# Shaping a nanobody against a ParE-like toxin domain

The target is a ParE-like toxin domain-containing protein from a Poribacteria bacterium, possibly just one domain of the full protein. The binder is a nanobody of 122 residues.

Target sequence: MNNSQFEHIRNQKFITLLRKLPTHIQRRAAKQFQILQDHPLYPSLHFKKVSGLWSLRITDDYRALGYEENGTIIWFWIGKHDEYERRI

Starting nanobody: QVQLVESGGGLVQAGGSLRLSCAASGRTDSIDIMGWFRQAPGKERDIVAAIEWKDGTTYYADSVKGRFTISRDNAKNTVYLQMNSLKPEDTAVYYCNADLDGASPSDDDDSWGQGTQVTVSS

In silico complex, binder last:
Amino acid sequence: MNNSQFEHIRNQKFITLLRKLPTHIQRRAAKQFQILQDHPLYPSLHFKKVSGLWSLRITDDYRALGYEENGTIIWFWIGKHDEYERRI
Amino acid sequence: QVQLVESGGGLVQAGGSLRLSCAASGRTDSIDIMGWFRQAPGKERDIVAAIEWKDGTTYYADSVKGRFTISRDNAKNTVYLQMNSLKPEDTAVYYCNADLDGASPSDDDDSWGQGTQVTVSS
């Protein structure tokens, strides 16, 4: 199982959504993205492609979504698991 | 809160072995993953190995695959790192980490041990 090394960019839409979340979720997201840079198979990340989008687990209740463009994943959304399921 | 106590570090010659232990106590029911990070002088703390607490799935950094083995003892809430074929590049402070699900601010505050020095001489 091979999760290729990608560049990761969090766009302005993502940042706007992130700032609205509870502070501890913001810290967890920062940790998850730091690990993702060099360790995409780290177990808590659940980094995988679902329905054409890349998915990242922040906590059991929060997810992030990105789309792939030329070896880069552009993360455009973060939010609760219920909303995530409606988007995939 | 979760308290983590590391042991087993020390000085060893290249090619040697060490076994690190990390015992968790306190609110251990929220542990999602336990593992080991290391920090060499002048470098950022980076992951070495991790084990998912519930199903036992393991992860290893590429630099340690085949040399290090992570394992757990659920009854003792303890994780071990068996380090074989040690190299000078493995010299670092090794930190135990309990990765909680992050649902509460207090779950993130006390997820690290104090660290144990591993020094590998050439």

The site on the target includes Thr23, His24, Arg27, Arg28, Lys31, Gln32, Pro43 and Ser44 in helices, Arg57 and Thr59 in strands, and His39, Leu41, Tyr42, His46 and Asp60 in loops. Residues are numbered sequentially along each chain, without an antibody numbering scheme.

All structures and outcomes here are predictions from a structural model, and none has been verified by experiment. Each round makes substitutions in the nanobody and compares the result with the baseline, the best design so far.

## Round 1

Is Tyr59Trp predicted to be deleterious to binding?

Yes, deleterious. The binder's Tyr59, in CDR2, hydrogen-bonds to the target's His39 and packs against His39, Leu41, Tyr42 and Pro43. With tryptophan, the model finds no reliable binding pose. The larger ring system lacks tyrosine's hydroxyl and may fit this patch poorly. The starting design remains the baseline.

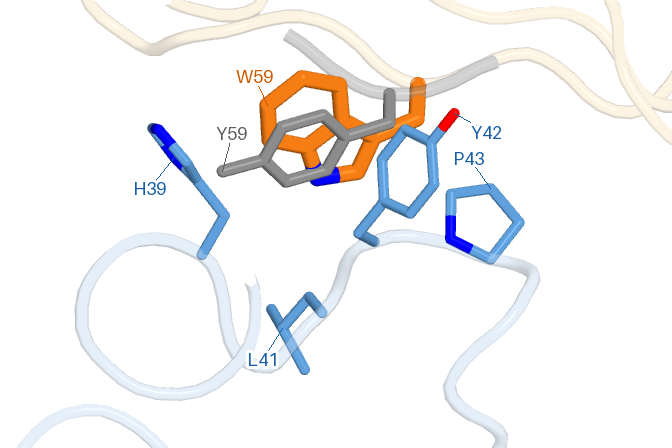
Tyr59Trp beside the target's His39, Leu41, Tyr42 and Pro43, with the old side chain gray, the new one orange and target residues blue. Throughout, dashed lines are the polar contacts of just the one model drawn; the description keeps to bonds found in a majority of the models.

## Round 2

Does Tyr59Lys enhance predicted binding?

No, it diminishes it, and the complex becomes uncertain. Lysine replaces a flat ring with a flexible, positively charged chain, probably a poor partner for the rings and nonpolar surface that Tyr59 covers. The baseline stands.

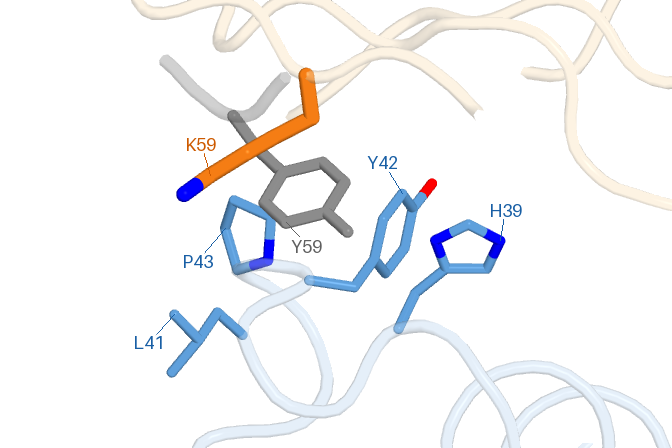
Tyr59Lys with the target's His39, Leu41, Tyr42 and Pro43.

## Round 3

What are Ile33Asp and Tyr59Ser together likely to do to binding?

Likely diminish it. The binder's Ile33, in CDR1, rests on the target's Tyr42, Pro43 and Ser44, beside the patch under Tyr59. With small polar residues at both positions, no dependable pose emerges. Lost nonpolar packing is a plausible cause, though the blame cannot be divided. Neither substitution is kept.

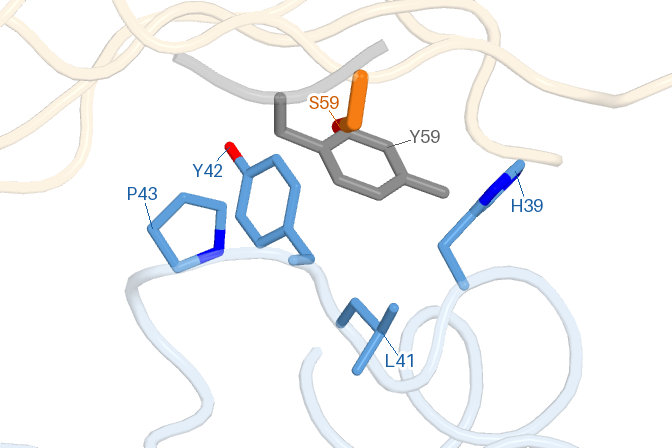
Tyr59Ser with the target's His39, Leu41, Tyr42 and Pro43.

## Round 4

Could you say whether Tyr59Arg with Gly102Leu is favourable for binding?

The prediction is unfavourable, and the pair is dropped. In the baseline, Tyr59 lies across its patch, while Gly102 in CDR3 only grazes the target's His24, Ile25 and Thr59. The variant cannot be placed with confidence. Arginine may be a poor stand-in for the aromatic ring, leucine may crowd the loop, or both.

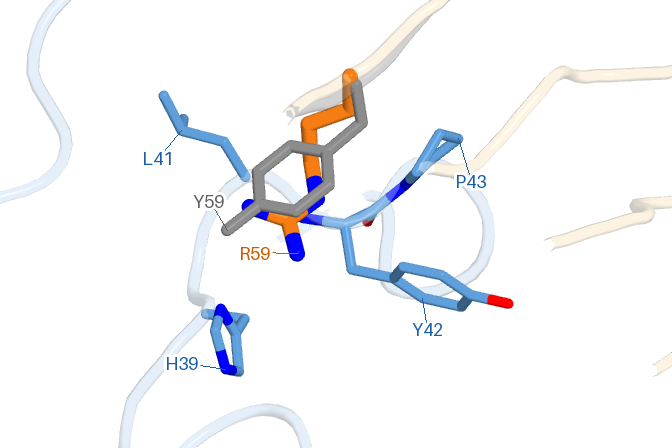
Tyr59Arg, laid onto the earlier design's pose, with the target's His39, Leu41, Tyr42 and Pro43.

## Round 5

Any binding benefit from Ile33Val?

No predicted benefit, and no harm. Valine is one carbon smaller but still branched and nonpolar, and it packs against the same target residues, Tyr42, Pro43 and Ser44. Elsewhere, the binder's framework Asp46 stops packing against the target's His39. The baseline keeps isoleucine.

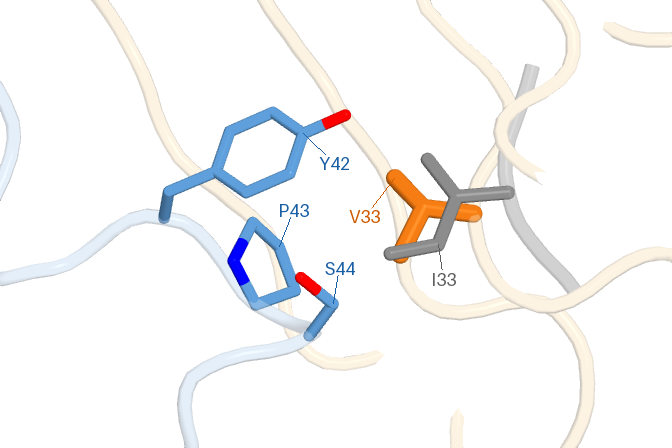
Ile33Val with the target's Tyr42, Pro43 and Ser44.

## Round 6

Are Asp99Glu and Ala103Glu together deleterious to modelled binding?

No, the pair is about neutral. The binder's Asp99, in CDR3, forms salt bridges with the target's Arg28 and Lys31 and a hydrogen bond with Tyr42. Glutamate retains these, packs against Tyr42 and adds a hydrogen bond to Ser44.

Ala103 has no consistent contact, whereas Glu103 brings negative charge near the target's Asp60 and Asp61. The binder's Asp46 again loses its packing on His39. Gains and losses may cancel, and the baseline is unchanged.

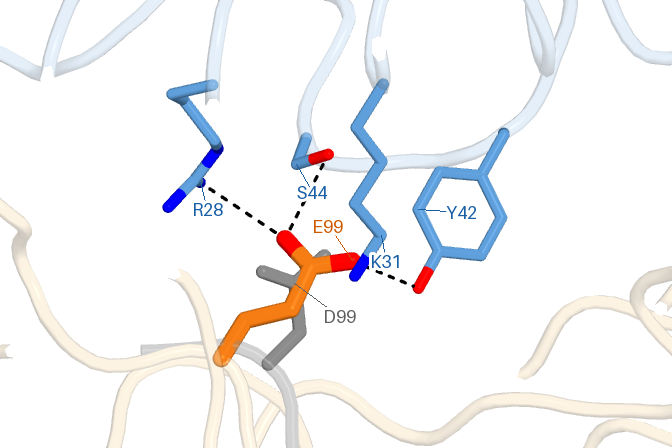
Asp99Glu with the target's Arg28, Lys31, Tyr42 and Ser44.

## Round 7

Is predicted binding enhanced by Asp99Ala?

No, diminished, with no trustworthy pose. Alanine can neither pair with the target's Arg28 and Lys31 nor hydrogen-bond to Tyr42. Since the variant carrying glutamate holds up, the carboxylate is probably what matters here. Asp99 stays.

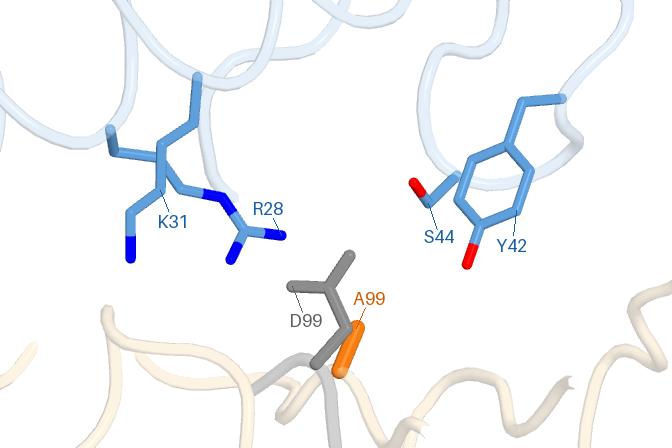
Asp99Ala with the target's Arg28, Lys31, Tyr42 and Ser44.

## Round 8

What is Tyr59Leu likely to do to binding?

Likely weaken it, and the model settles on no clear arrangement. Leucine is hydrophobic, but it has no flat ring and cannot make tyrosine's hydrogen bond to the target's His39. Hydrophobicity alone seems insufficient, so Tyr59 remains.

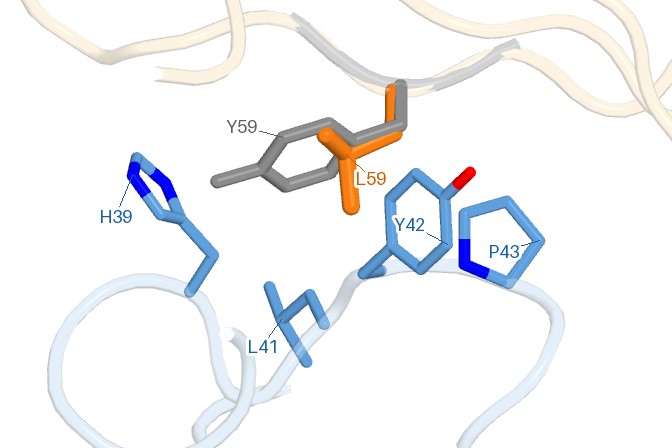
Tyr59Leu, laid onto the earlier design's pose, with the target's His39, Leu41, Tyr42 and Pro43.

## Round 9

Would Ala50Tyr be a favourable change for binding?

No, it is predicted to be unfavourable. The methyl group of the binder's Ala50, in CDR2, sits against the target's Tyr42. With tyrosine the pose is unreliable, perhaps because a space suited to a methyl cannot take a large ring with a polar tip. The substitution is discarded.

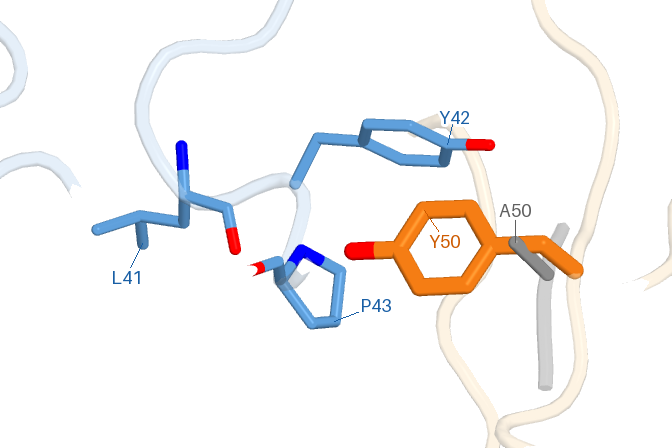
Ala50Tyr with the target's Leu41, Tyr42 and Pro43.

## Round 10

Does binding benefit from Ile33Glu with Ser104Pro?

No, the pair is a predicted liability and gives no well-defined complex. Glutamate puts a charge where Ile33 packs against the target's Tyr42, Pro43 and Ser44. Proline constrains CDR3 where Ser104 only brushes the target's His24. Both variants with an acid at position 33 fare worse, suggesting a nonpolar preference, but each carries a second substitution. The baseline holds.

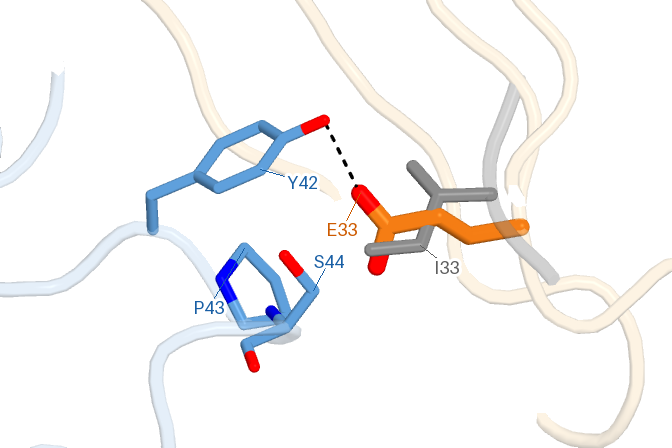
Ile33Glu with the target's Tyr42, Pro43 and Ser44.

## Round 11

Is Ala50Ser expected to be deleterious to binding?

Yes. Serine adds only a hydroxyl to the side chain facing the target's Tyr42, yet the model loses confidence in the pose. Taken with Ala50Tyr, this suggests a position that needs to be both small and nonpolar. Alanine is retained.

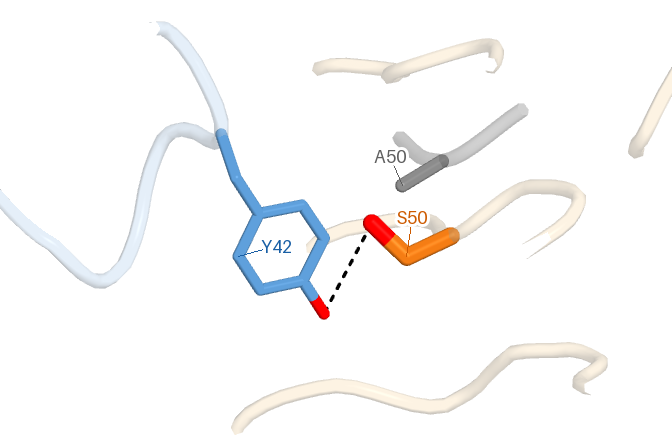
Ala50Ser with the target's Tyr42.

## Round 12

Does Glu52Asp enhance modelled binding?

Yes, it does. The binder's Glu52, in CDR2, packs against the target's Pro43, which the shorter aspartate hardly reaches. The binder's Asp46 also loses its packing on His39. These contacts do not explain the gain, though drawing a charge back from a nonpolar ring might help. Glu52Asp enters the baseline.

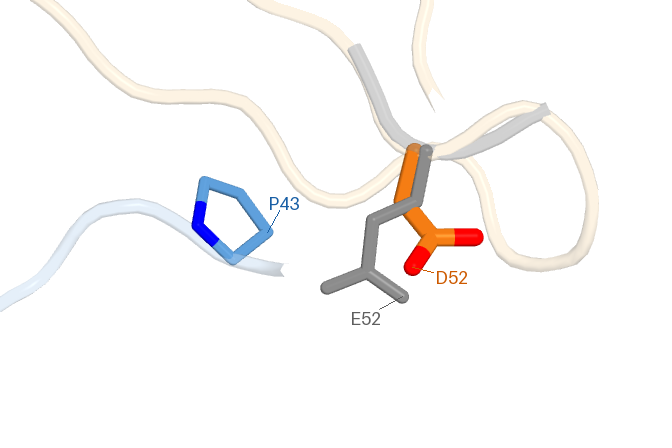
Glu52Asp with the target's Pro43.

## Round 13

What is Gly102Pro likely to do to binding?

Likely very little. Glycine skims the target's His24, Ile25 and Thr59, whereas proline packs against His24 and Arg28. Other CDR3 contacts shift too. The binder's Asp101 gains a salt bridge to the target's Arg57, Asp107 a backbone hydrogen bond to Arg27, and Asp109 packing against Arg27. Its Asp108, however, loses packing on His24 and a salt bridge to Arg27. The exchange appears even, and the baseline keeps glycine.

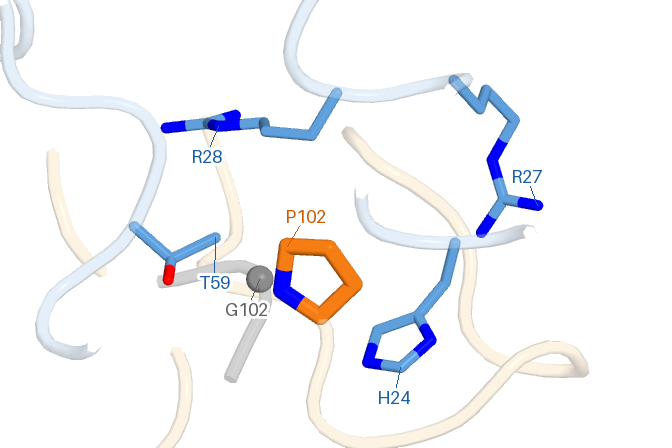
Gly102Pro with the target's His24, Arg27, Arg28 and Thr59.

## Round 14

Is Ile33Val with Ala103Glu a favourable combination?

Yes, predicted binding improves. In this baseline, Ile33 packs against the target's Pro43 and Ser44. Valine adds Tyr42, and the binder's Ala50 gains contact with Pro43.

Ala103 scarcely meets the target's His24 and Thr59. Glu103 makes a backbone hydrogen bond to His24, hydrogen-bonds to Thr59 and the backbone of Asp60 and Asp61, and packs against Thr59 and Asp61. These contacts may outweigh the like charge of Asp61. Both substitutions appeared in neutral rounds before Asp52 was present, and neither can be credited alone. Both join the baseline.

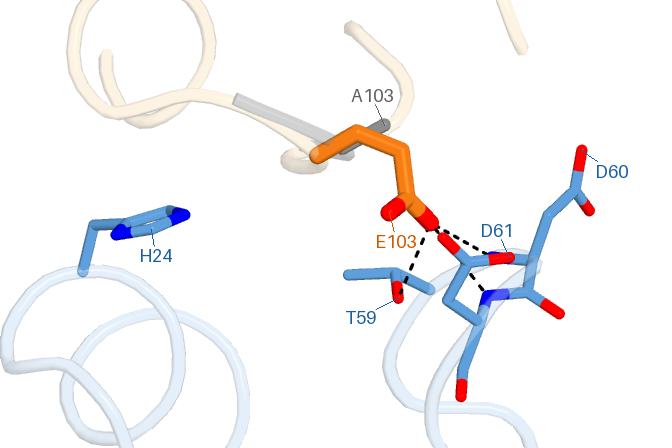
Ala103Glu with the target's His24, Thr59, Asp60 and Asp61.

## Round 15

Any binding benefit from Tyr59Glu with Asp99Ser?

None. The pair is a large predicted liability, with no credible pose. It removes both the ring lying across the target's His39, Leu41, Tyr42 and Pro43 and the charge paired with Arg28 and Lys31. Each position has suffered from single substitutions, so both probably contribute. The baseline is unchanged.

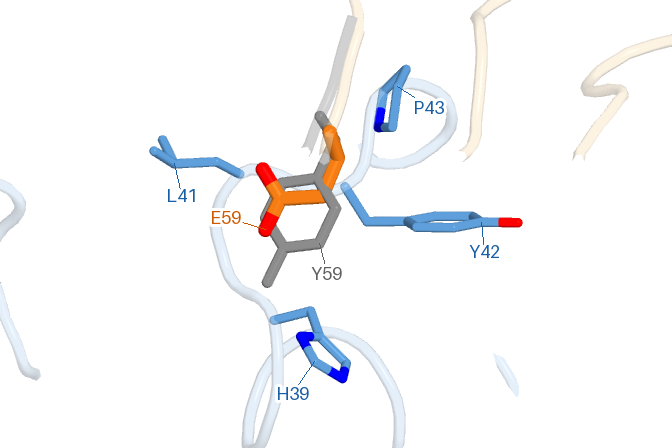
Tyr59Glu with the target's His39, Leu41, Tyr42 and Pro43.

## Round 16

Are Gly102Pro and Asp109Leu together deleterious to predicted binding?

No, they are advantageous. Proline again turns glycine's faint contacts into packing against the target's His24 and Arg28. In CDR3, Asp109 has no lasting contact, but leucine lies against the target's Arg27, Arg28 and Lys31 and makes a backbone hydrogen bond to Lys31. The long carbon stems of these basic residues can offer a nonpolar surface.

Elsewhere, the binder's Asp99 gains a hydrogen bond to Ser44, and Asp101 gains a salt bridge to Arg57 and packing on Thr59. Glu103 loses its contacts with Thr59 and the Asp60 backbone. Proline alone was neutral on an earlier baseline, which hints at a role for leucine without isolating it. Both are carried forward.

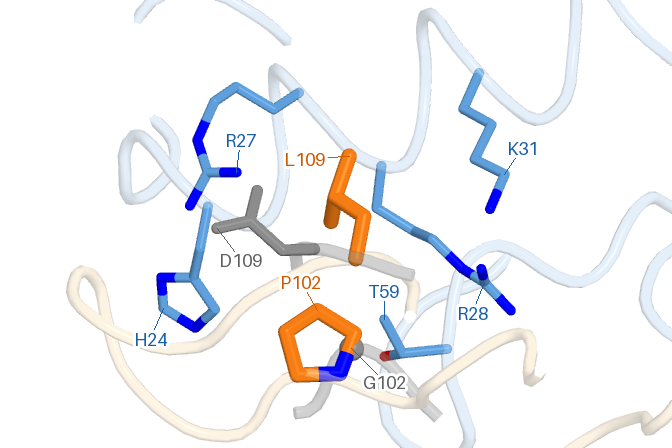
Gly102Pro and Asp109Leu with the target's His24, Arg27, Arg28, Lys31 and Thr59.

## Round 17

Is modelled binding enhanced by Lys54Leu with Glu103Asp?

No, diminished. The binder's Lys54, in CDR2, forms a salt bridge with the target's Asp60, while leucine finds no stable contact. Position 103 only brushes the target's His24 with either acid. The lost salt bridge is the more apparent explanation, although the two effects are not separated. Neither substitution is kept.

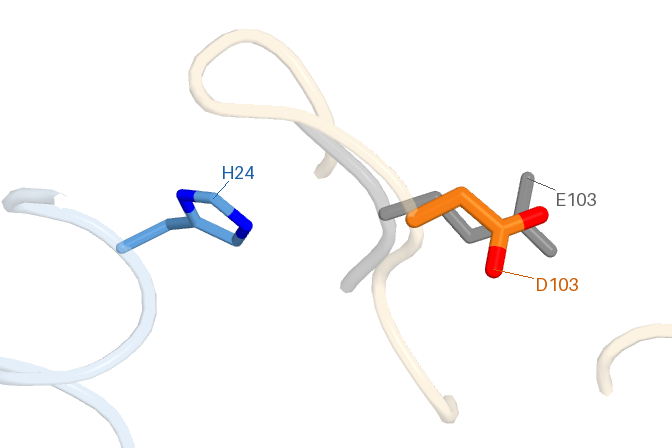
Glu103Asp with the target's His24.

## Round 18

What is Asp101Leu likely to do to binding?

Likely enhance it. The binder's Asp101, in CDR3, has a salt bridge to the target's Arg57, packing on Thr59 and a hydrogen bond to the Asp60 backbone, but it also sits near Asp60's negative charge. Leucine keeps only the packing on Thr59. Relief from repulsion, and from the cost of stripping water off a carboxylate, may outweigh the lost polar contacts. This becomes the baseline.

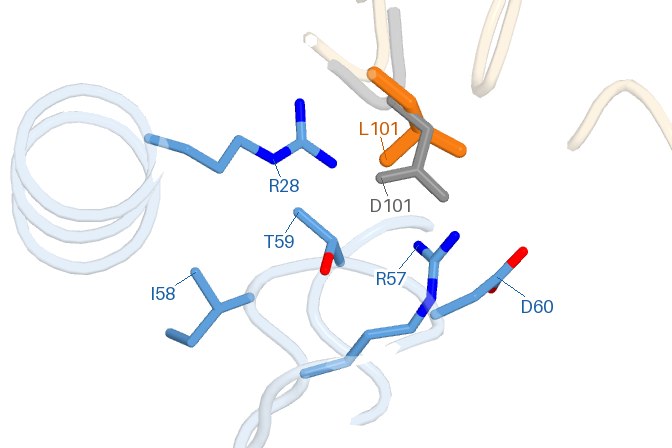
Asp101Leu with the target's Arg28, Arg57, Ile58, Thr59 and Asp60.

## Round 19

Could you say whether Asp32Glu is favourable for binding?

It is predicted to be strongly unfavourable. The binder's Asp32, in CDR1, forms salt bridges with the target's Arg28 and Arg57. Glutamate keeps them and adds packing on Ser44, while the binder's Asp99 gains a hydrogen bond to Tyr42. The longer side chain also brings its charge near the target's Asp60. That repulsion may contribute, but the contacts do not fully explain so large a drop. Asp32 stays.

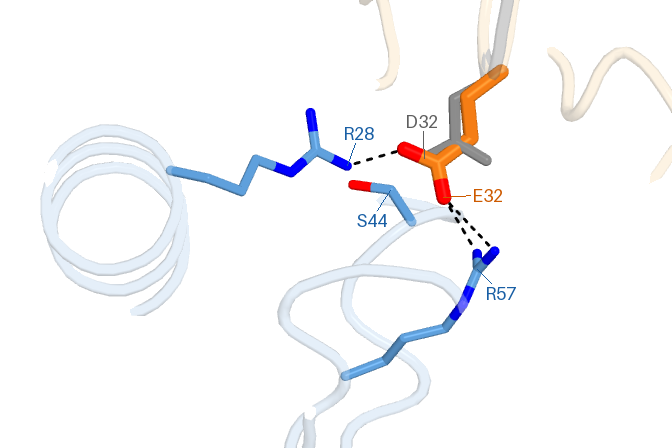
Asp32Glu with the target's Arg28, Ser44 and Arg57.

## Which design comes out best?

The design from round 18 does. It carries Ile33Val, Glu52Asp, Asp101Leu, Gly102Pro, Ala103Glu and Asp109Leu, has a confidently modelled interface, and is predicted to bind far better than the start.

Final nanobody: QVQLVESGGGLVQAGGSLRLSCAASGRTDSIDVMGWFRQAPGKERDIVAAIDWKDGTTYYADSVKGRFTISRDNAKNTVYLQMNSLKPEDTAVYYCNADLLPESPSDDLDSWGQGTQVTVSS

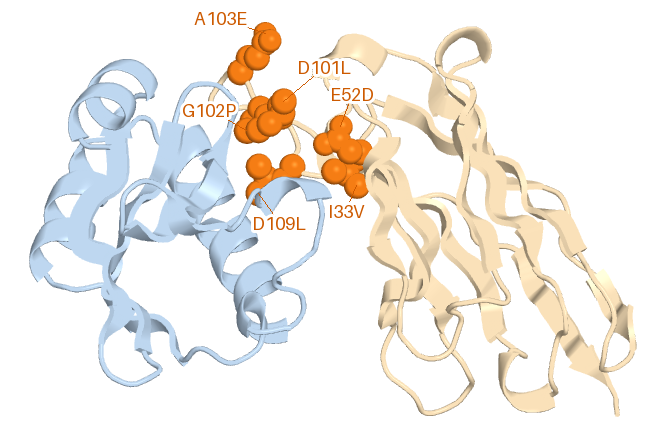
The whole final complex, with the target pale blue, the binder pale orange and side chains that differ from the start as orange spheres.

## What does this target want from a binder?

Around the target's His39, Leu41, Tyr42 and Pro43, the predictions favor closely fitted packing. The binder supplies it with tyrosine at 59, alanine at 50 and valine or isoleucine at 33, supported by framework Ile47. At 52, beside Pro43, aspartate does better than glutamate.

For the target's basic residues, they favor well-placed acids: Asp32 between Arg28 and Arg57, an acid at 99 facing Arg28 and Lys31, and Asp110 paired with Lys31. They also favor nonpolar CDR3 side chains, with Leu101 on the target's Thr59 and, as a pair, Pro102 and Leu109 along the helical surface from His24 to Lys31. Backbone hydrogen bonds link the same loop to His24, Arg27, Arg28 and Lys31.

The predictions argue against replacing Tyr59, making position 50 larger or polar, removing the charge at 99 and lengthening Asp32. Acids at 33 and the loss of Lys54 also look risky, though these occur only in pairs. Near the target's Asp60, negative charge needs care: Glu103 is accommodated, but leucine does better than aspartate at 101, even at the cost of a salt bridge.